# Shaping a minibinder for a bacterial PIN domain-containing protein

The target is a bacterial PIN domain-containing protein: MRKVLIIDTSILCVWLKIPKMETCGAIPNQWDFERIDKLIEEEKSKSTTLVLPLATILETGNHIAQAGSRRYETAQDLAKIMIEAADEKSPWAAFTDQSVLWEAEGLKNLASEWPYLATQKISIGDATIKTVAEYYNKMGFEVEILTGDQGLKAYQPTTPPPAPRRRRNQT

The starting binder is: MTREERDKARFRRLAREFERILREAGSAWRDPHFRNAARRAQSAYDEALAVEDTDPEAFAGLLQRFDVALVHAEYHKRLAQ

This is the structural model for those sequences.
Amino acid sequence: MRKVLIIDTSILCVWLKIPKMETCGAIPNQWDFERIDKLIEEEKSKSTTLVLPLATILETGNHIAQAGSRRYETAQDLAKIMIEAADEKSPWAAFTDQSVLWEAEGLKNLASEWPYLATQKISIGDATIKTVAEYYNKMGFEVEILTGDQGLKAYQPTTPPPAPRRRRNQT
Amino acid sequence: MTREERDKARFRRLAREFERILREAGSAWRDPHFRNAARRAQSAYDEALAVEDTDPEAFAGLLQRFDVALVHAEYHKRLAQ
């Protein structure tokens, strides 16, 4: 089964150990560094592809720049992940896969959907993460949104459409 | 089968899938997203060949990259047709 794990800002801030951001999510479902790191290693051992949304880059970068300490070190760690996604270095999906979502039709689709999401207090950043999740689901991936935010988690696709497999026998 | 034998068998299956996608592409070549996915699949294939017998860990990562690129190519091929 082909799976993607979409990393949101709340998770990435904890995983990069940005000062004063040791956990995310509400009790009893909090995420800390150890839980995040263990989950990601488990997913990598299953050949899961990691996805870095544009919103996650921008929002995590803002948190790094506003941190009280370790700004250069955590910025370097984010920059390394950005380069790996740019180069499609496993386990990262190519960041440019998402470019279709920012072309004219993709932007119009977001514009038509987002006002409704805003009435539900979904940020535009989270709306774009939802769009990324839907895109990978339409391609046939199992999709997990890794987030401490239950509002965003609720938009995780529940099952992918079956992907046709040539020469596969179904019984 | 060993892990390495399974990975080599997977590589051959993906390579056959790639050949089929290219053979059936037709008008999909007009779509820039299909062209990009096909180019990335070719690059992953070539790199996987280069390390198939020498670096099992790199080979496994390249198979994952090849597989993902093929999923994209198939998706955009269908959209173009």

Every structure and binding effect described here is a prediction, and none comes from measurement.

## The target's Glu88, Asp97 and Tyr135

Q: The first variant gives the binder glutamate in place of Arg20 and alanine in place of Arg40. Arg20 lies near the target's like-charged Arg166, while Arg40 forms salt bridges with the target's Glu88 and Asp97. Is predicted binding worse than for the starting design?

A: Yes, worse, so the start remains the running best. Glu20 only grazes the target's Arg167, and Ala40 hardly reaches Glu88. The lost salt bridges probably outweigh any relief from repulsion, though the swaps are not separated.

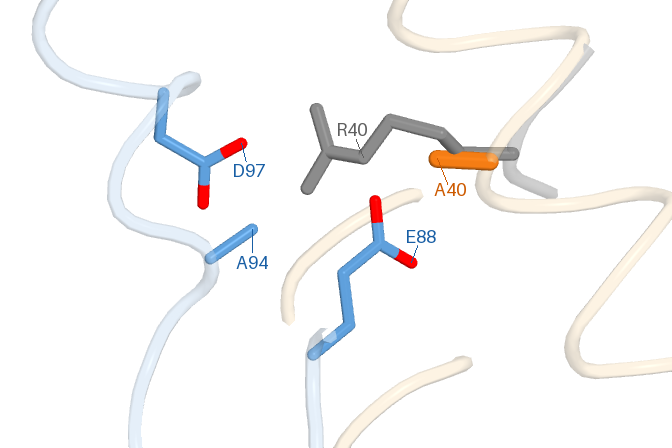
Alanine in place of Arg40 by the target's Glu88, Ala94 and Asp97, with the old side chain gray, the new one orange and target residues blue. Throughout, dashed lines are the polar contacts of just the one model drawn; the text goes by what most predictions agree on, which may be fewer bonds.

Q: In the binder's third helix, Tyr75 rests against the target's Tyr135, Lys138 and Met139. Is a variant with lysine in place of Tyr75 predicted to be the better binder?

A: No, predicted far worse, and the complex cannot be modelled with confidence. Lysine lacks the ring's broad packing surface and could bring positive charge close to Lys138, either of which may explain the drop.

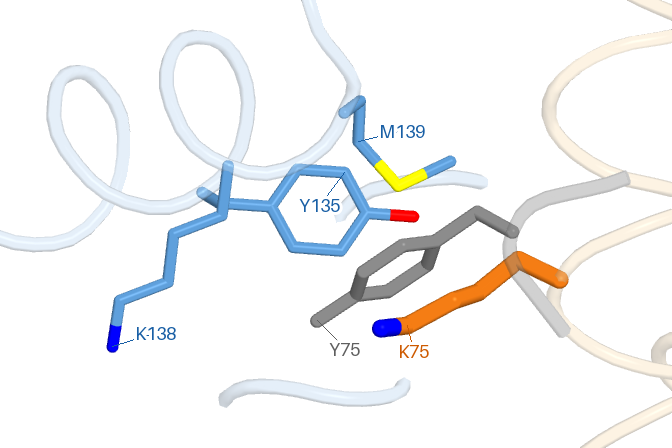
Lysine in place of Tyr75, with the target's Tyr135, Lys138 and Met139.

## Around the target's Arg2 and Ser47

Q: Glu17, in the binder's first helix, just brushes the target's Arg2. Is asparagine in place of Glu17 predicted to enhance affinity, reduce it or be neutral?

A: Neutral, and the swap is not kept. Asn17 makes no lasting target contact, which suggests that the glutamate contributes little.

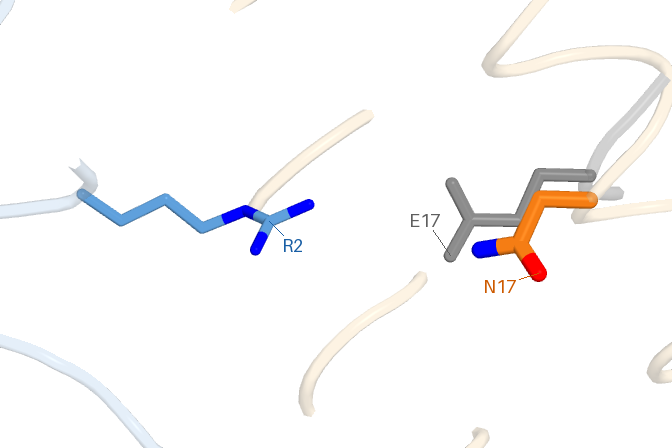
Asparagine in place of Glu17, with the target's Arg2.

Q: Now take arginine in place of the same Glu17, with histidine in place of Gln64. This third-helix glutamine packs on the target's Ser47 and hydrogen-bonds to Thr49 and the backbone of Ser47 and Thr48. Does the pair hurt predicted binding?

A: Yes, it hurts. Arg17 sets a positive charge near Arg2, and His64 keeps the Ser47 packing without the hydrogen bonds. The binder's Arg78 also loses its contact with the target's Pro164. Repulsion and lost bonding are both plausible causes.

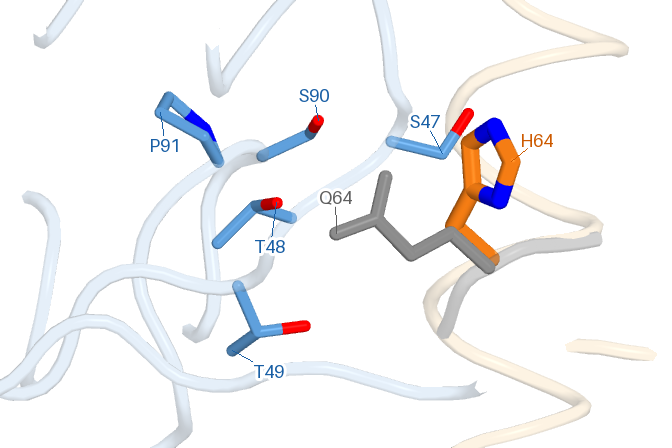
Histidine in place of Gln64, with the target's Ser47, Thr48, Thr49, Ser90 and Pro91.

## The target's Glu88 loop and nearby Asp97

Q: Consider aspartate in place of the binder's salt-bridging Arg40, with glutamate in place of Arg78, which leans on the target's Pro164. Is this variant expected to bind worse than the running best?

A: Yes, worse. Asp40 confronts the target's Glu88 and Asp97 with their own charge, and Glu78 finds no stable partner. The binder's His72 gains a hydrogen bond to the target's Tyr135, but attraction turned to repulsion at position 40 likely matters more.

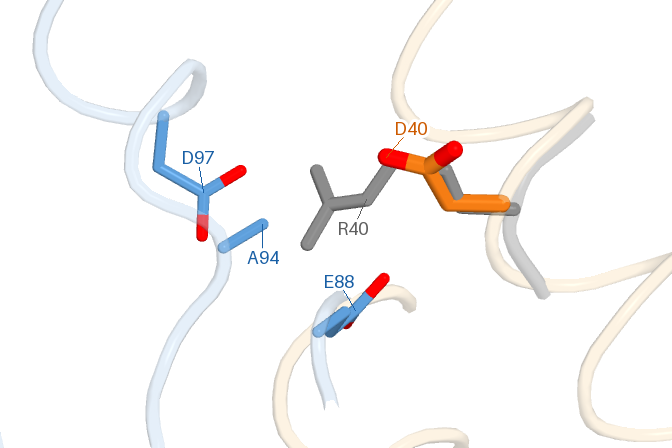
Aspartate in place of Arg40, with the target's Glu88, Ala94 and Asp97.

Q: The binder's Ser43 has no regular target contact, and its Gly61 skims the target's Ser90. With arginine in place of Ser43 and alanine in place of Gly61, is the variant predicted to bind better?

A: No, predicted comparable, and neither swap is kept. The new residues engage the target no more than the old ones. Elsewhere, the binder's Glu17 gains a salt bridge to the target's Arg2 while its Gln64 loses the bond to Thr48, changes that may offset each other.

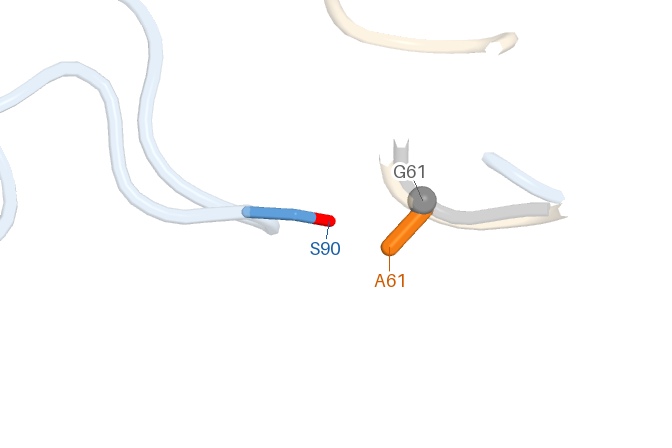
Alanine in place of Gly61, with the target's Ser90.

Q: The binder's Arg65 lies against the target's Glu88, and its Arg78 against Pro164. How would you categorise the predicted effect on affinity of asparagine in place of Arg65 with isoleucine in place of Arg78?

A: Affinity-neutral, so the running best stands. Asn65 still packs on Glu88 and adds a hydrogen bond to its backbone. Ile78 has no persistent contact, and the binder's Gln64 lets go of the target's Thr48. Neither arginine appears indispensable, at least in this combination.

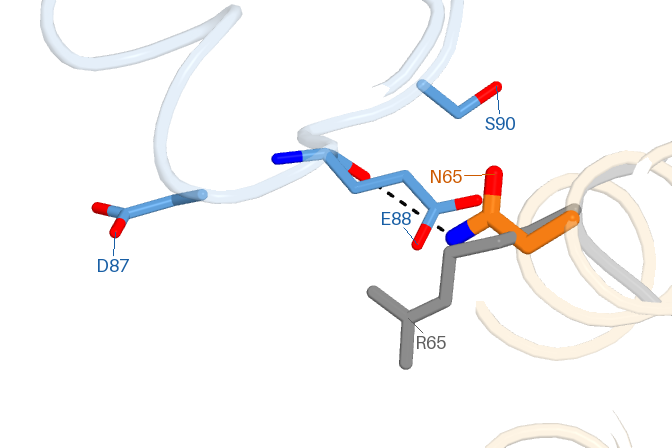
Asparagine in place of Arg65, with the target's Asp87, Glu88 and Ser90.

Q: Neither Arg10 in the binder's first helix nor Ala69 in its third steadily touches the target. Does leucine in place of Arg10, with threonine in place of Ala69, hurt predicted binding?

A: No, it helps, and this variant becomes the running best. Leu10 makes no steady contact, and Thr69 only just meets the target's Glu88. Such sparse contacts do not explain the gain or say which swap is responsible.

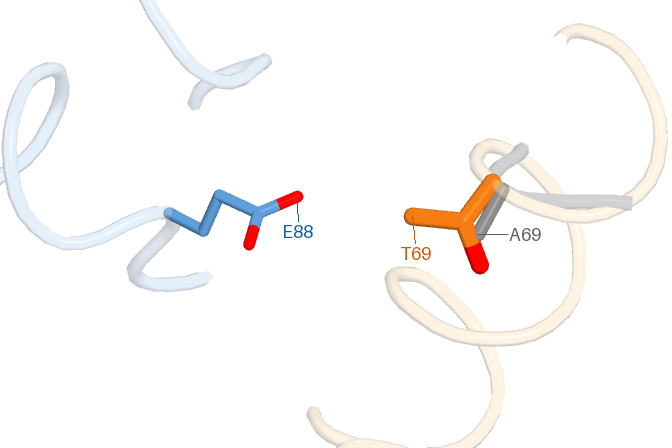
Threonine in place of Ala69, with the target's Glu88.

Q: The binder's Asp31, in a loop, and Ala37, in the second helix, also lack steady target contacts. With serine in place of Asp31 and leucine in place of Ala37, is predicted binding worse than for the running best?

A: No, it's better, and both swaps carry forward. Ser31 has no stable target partner, Leu37 lightly touches the target's Asp97, and the binder's His72 gains a hydrogen bond to Tyr135. Leucine may fill spare room, or removing an acid may suit this acidic surface, but the contacts settle neither idea.

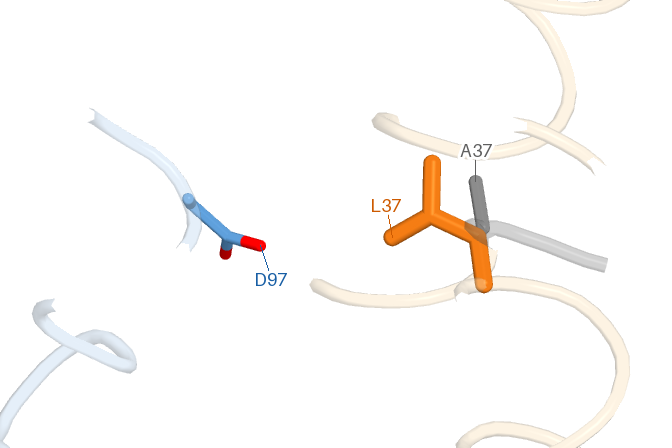
Leucine in place of Ala37, with the target's Asp97.

## Along the binder's third helix

Q: The binder's Asp67 packs on the target's Arg2 and forms a salt bridge with it, whereas Ala80 has no consistent contact. Are methionine in place of Asp67 and aspartate in place of Ala80 predicted to make a better binder?

A: No, predicted worse. Met67 preserves the packing but cannot pair charges, and Asp80 finds no partner. Although the binder's His76 now packs on the target's Val100, the missing salt bridge is the likeliest cost.

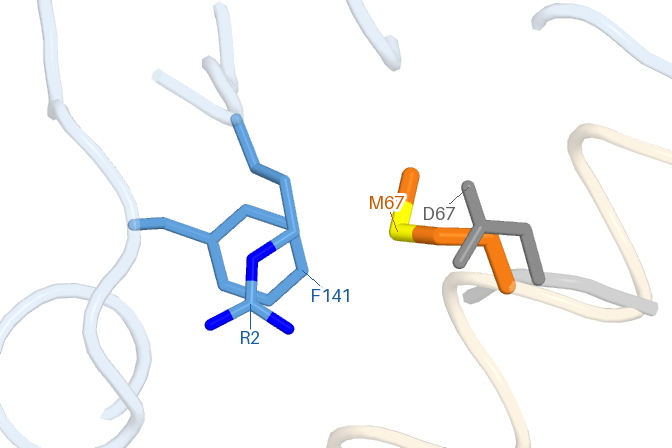
Methionine in place of Asp67, with the target's Arg2 and Phe141.

Q: The binder's His72 hydrogen-bonds to the target's Asp97 and Tyr135, and packs against them, Tyr136 and Met139. Would you class threonine in place of His72 as enhancing, reducing or neutral for predicted affinity?

A: Affinity-enhancing, giving a new running best through this swap alone. Thr72 retains only the Met139 packing, while the binder's His76 comes to rest on the target's Val100. Perhaps the smaller side chain lets the helix sit more comfortably, or avoids burying a polar ring. A well-connected residue is not necessarily the best fit.

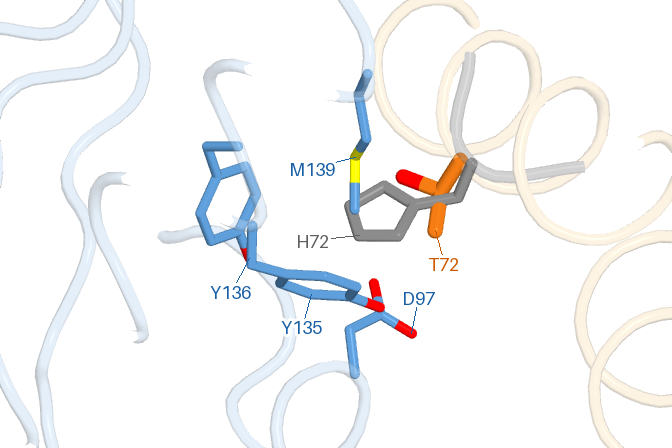
Threonine in place of His72, with the target's Asp97, Tyr135, Tyr136 and Met139.

## The target's acidic patch and the surface by Met139 and Phe141

Q: In the running best, Arg65 packs on the target's Glu88 and bonds to its backbone, while Arg78 merely grazes the target's Lys138. Does glutamate in place of Arg65, with serine in place of Arg78, hurt predicted binding?

A: Yes, badly. Glu65 still lies against Glu88, but now acid meets acid and the backbone bond is gone. Ser78 has no steady contact. Since replacing these arginines with uncharged residues is tolerated earlier, repulsion at position 65 is the leading suspect.

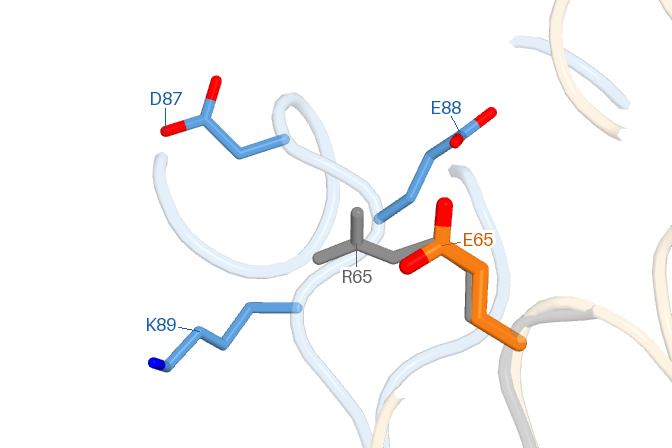
Glutamate in place of Arg65, with the target's Asp87, Glu88 and Lys89.

Q: The binder's Arg40 still bridges to the target's Glu88 and Asp97. With histidine in place of Arg40 and no other swap, is the variant predicted to bind worse than the running best?

A: Yes, far worse. His40 makes only glancing contact with the target's Glu88 and Thr96, and the binder shifts position. Histidine is shorter and mostly uncharged at neutral pH, so it probably cannot hold these acids.

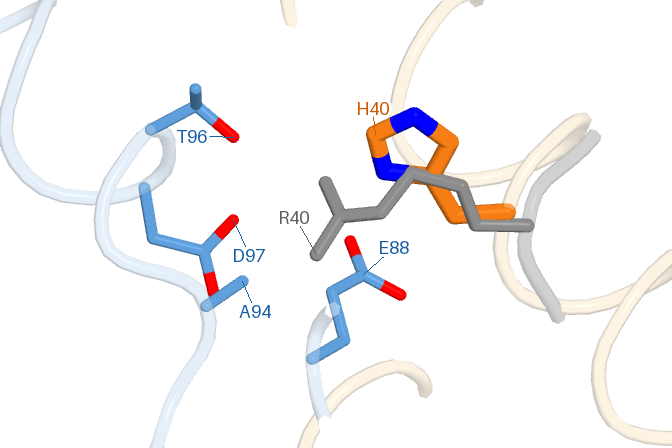
Histidine in place of Arg40, with the target's Glu88, Ala94, Thr96 and Asp97.

Q: Take alanine in place of the binder's Gly61, which skims the target's Ser90, and glutamate in place of Val68, which packs on the target's Thr49 and Phe141. Is this the better binder in the predictions?

A: No, predicted worse. Ala61 loses touch with the target. Glu68 hydrogen-bonds to Thr49 and still meets Phe141, but the binder moves, losing hydrogen bonds from its Gln64 to Thr48 and Ser90 and from its Thr69 to Glu88. Ala61 appears earlier in a neutral variant, so a charge on this hydrophobic spot is the more probable cause.

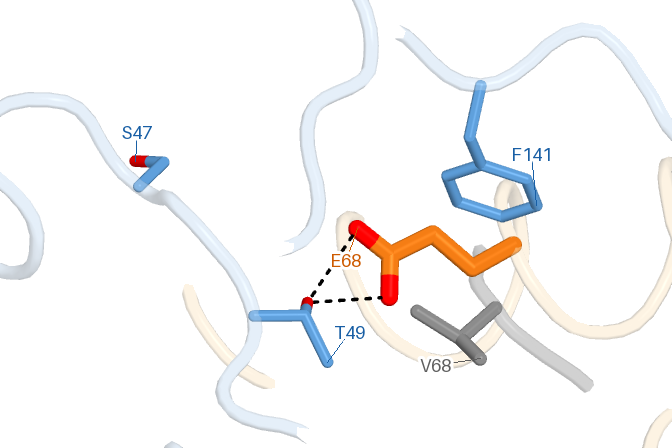
Glutamate in place of Val68, with the target's Ser47, Thr49 and Phe141.

Q: The binder's Leu37 brushes the target's Asp97, and its Thr72 rests on Met139. Is phenylalanine in place of Leu37, with isoleucine in place of Thr72, predicted to be affinity-enhancing, affinity-reducing or affinity-neutral?

A: Strongly affinity-reducing. Both new side chains press on Asp97, and Ile72 also keeps the Met139 contact. Crowding a carboxylate with nonpolar bulk may strip its water without supplying a partner, though neither swap can be blamed alone.

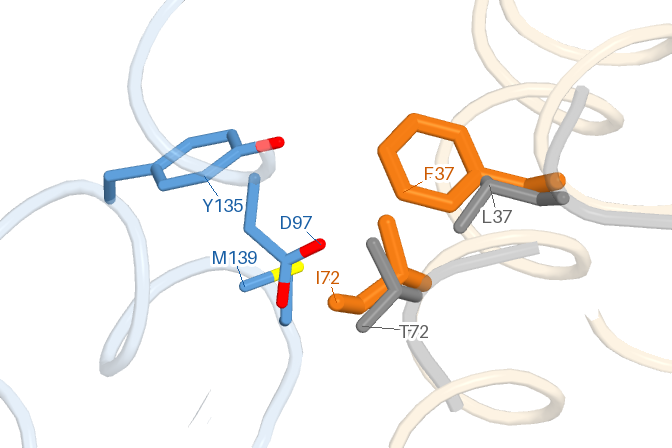
Isoleucine in place of Thr72 and phenylalanine in place of Leu37, with the target's Asp97, Tyr135 and Met139.

Q: Does tyrosine in place of Arg40, the binder's salt-bridge partner for the target's Glu88 and Asp97, hurt predicted binding?

A: Yes, severely, and no reliable binding arrangement emerges. Tyrosine is large and can hydrogen-bond, but it lacks the positive charge this site seems to need.

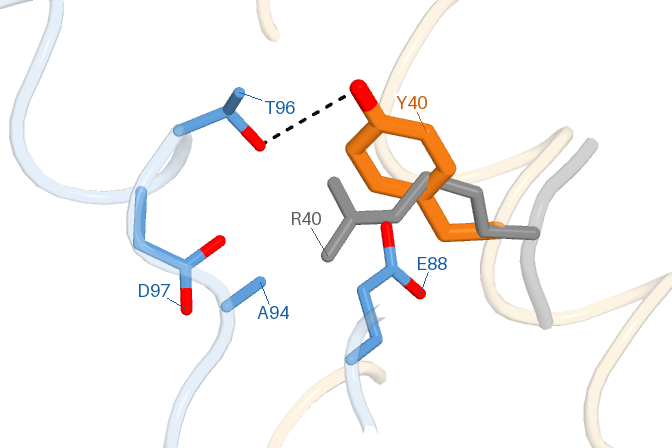
Tyrosine in place of Arg40, with the target's Glu88, Ala94, Thr96 and Asp97.

## The whole interface

The best design overall carries Leu10, Ser31, Leu37, Thr69 and Thr72. It is predicted to bind far better than the start, with a confidently modelled interface.

Its sequence is: MTREERDKALFRRLAREFERILREAGSAWRSPHFRNLARRAQSAYDEALAVEDTDPEAFAGLLQRFDVTLVTAEYHKRLAQ

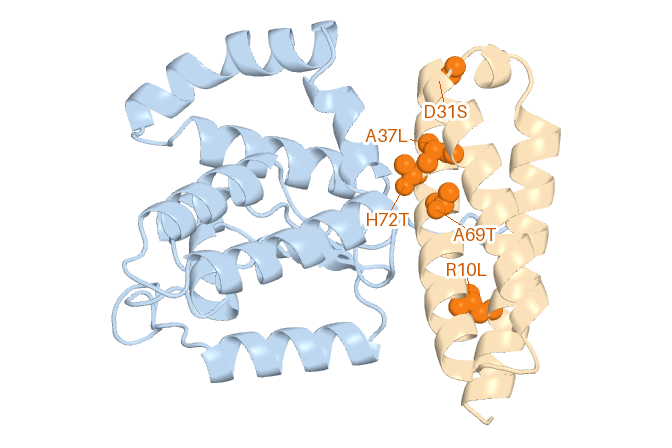
The final complex, with the target pale blue, the binder pale orange and side chains that differ from the start as orange spheres.

Q: What does this target want from a binder?

A: The predictions favor arginine at binder position 40, facing the target's Glu88 and Asp97, and tyrosine at 75, against Tyr135, Lys138 and Met139. They also favor compact side chains near the target's Met139 and Phe141: threonine at 72 and valine at 68, alongside the untested Val71.

Among the binder's polar residues, paired swaps suggest keeping an acid at 67 for the target's Arg2 and glutamine at 64 for the Ser47 to Thr49 stretch. In the final model, the binder's Arg65 and Thr69 hydrogen-bond to Glu88, while its untested His33 and His76 pack on Val100 and bond to Glu103 and Tyr135 respectively.

The predictions argue against acids facing the target's Glu88 and Asp97, a charge at binder position 68, and nonpolar bulk crowding Asp97. Above all, they favor leaving the binder's Arg40 and Tyr75 in place.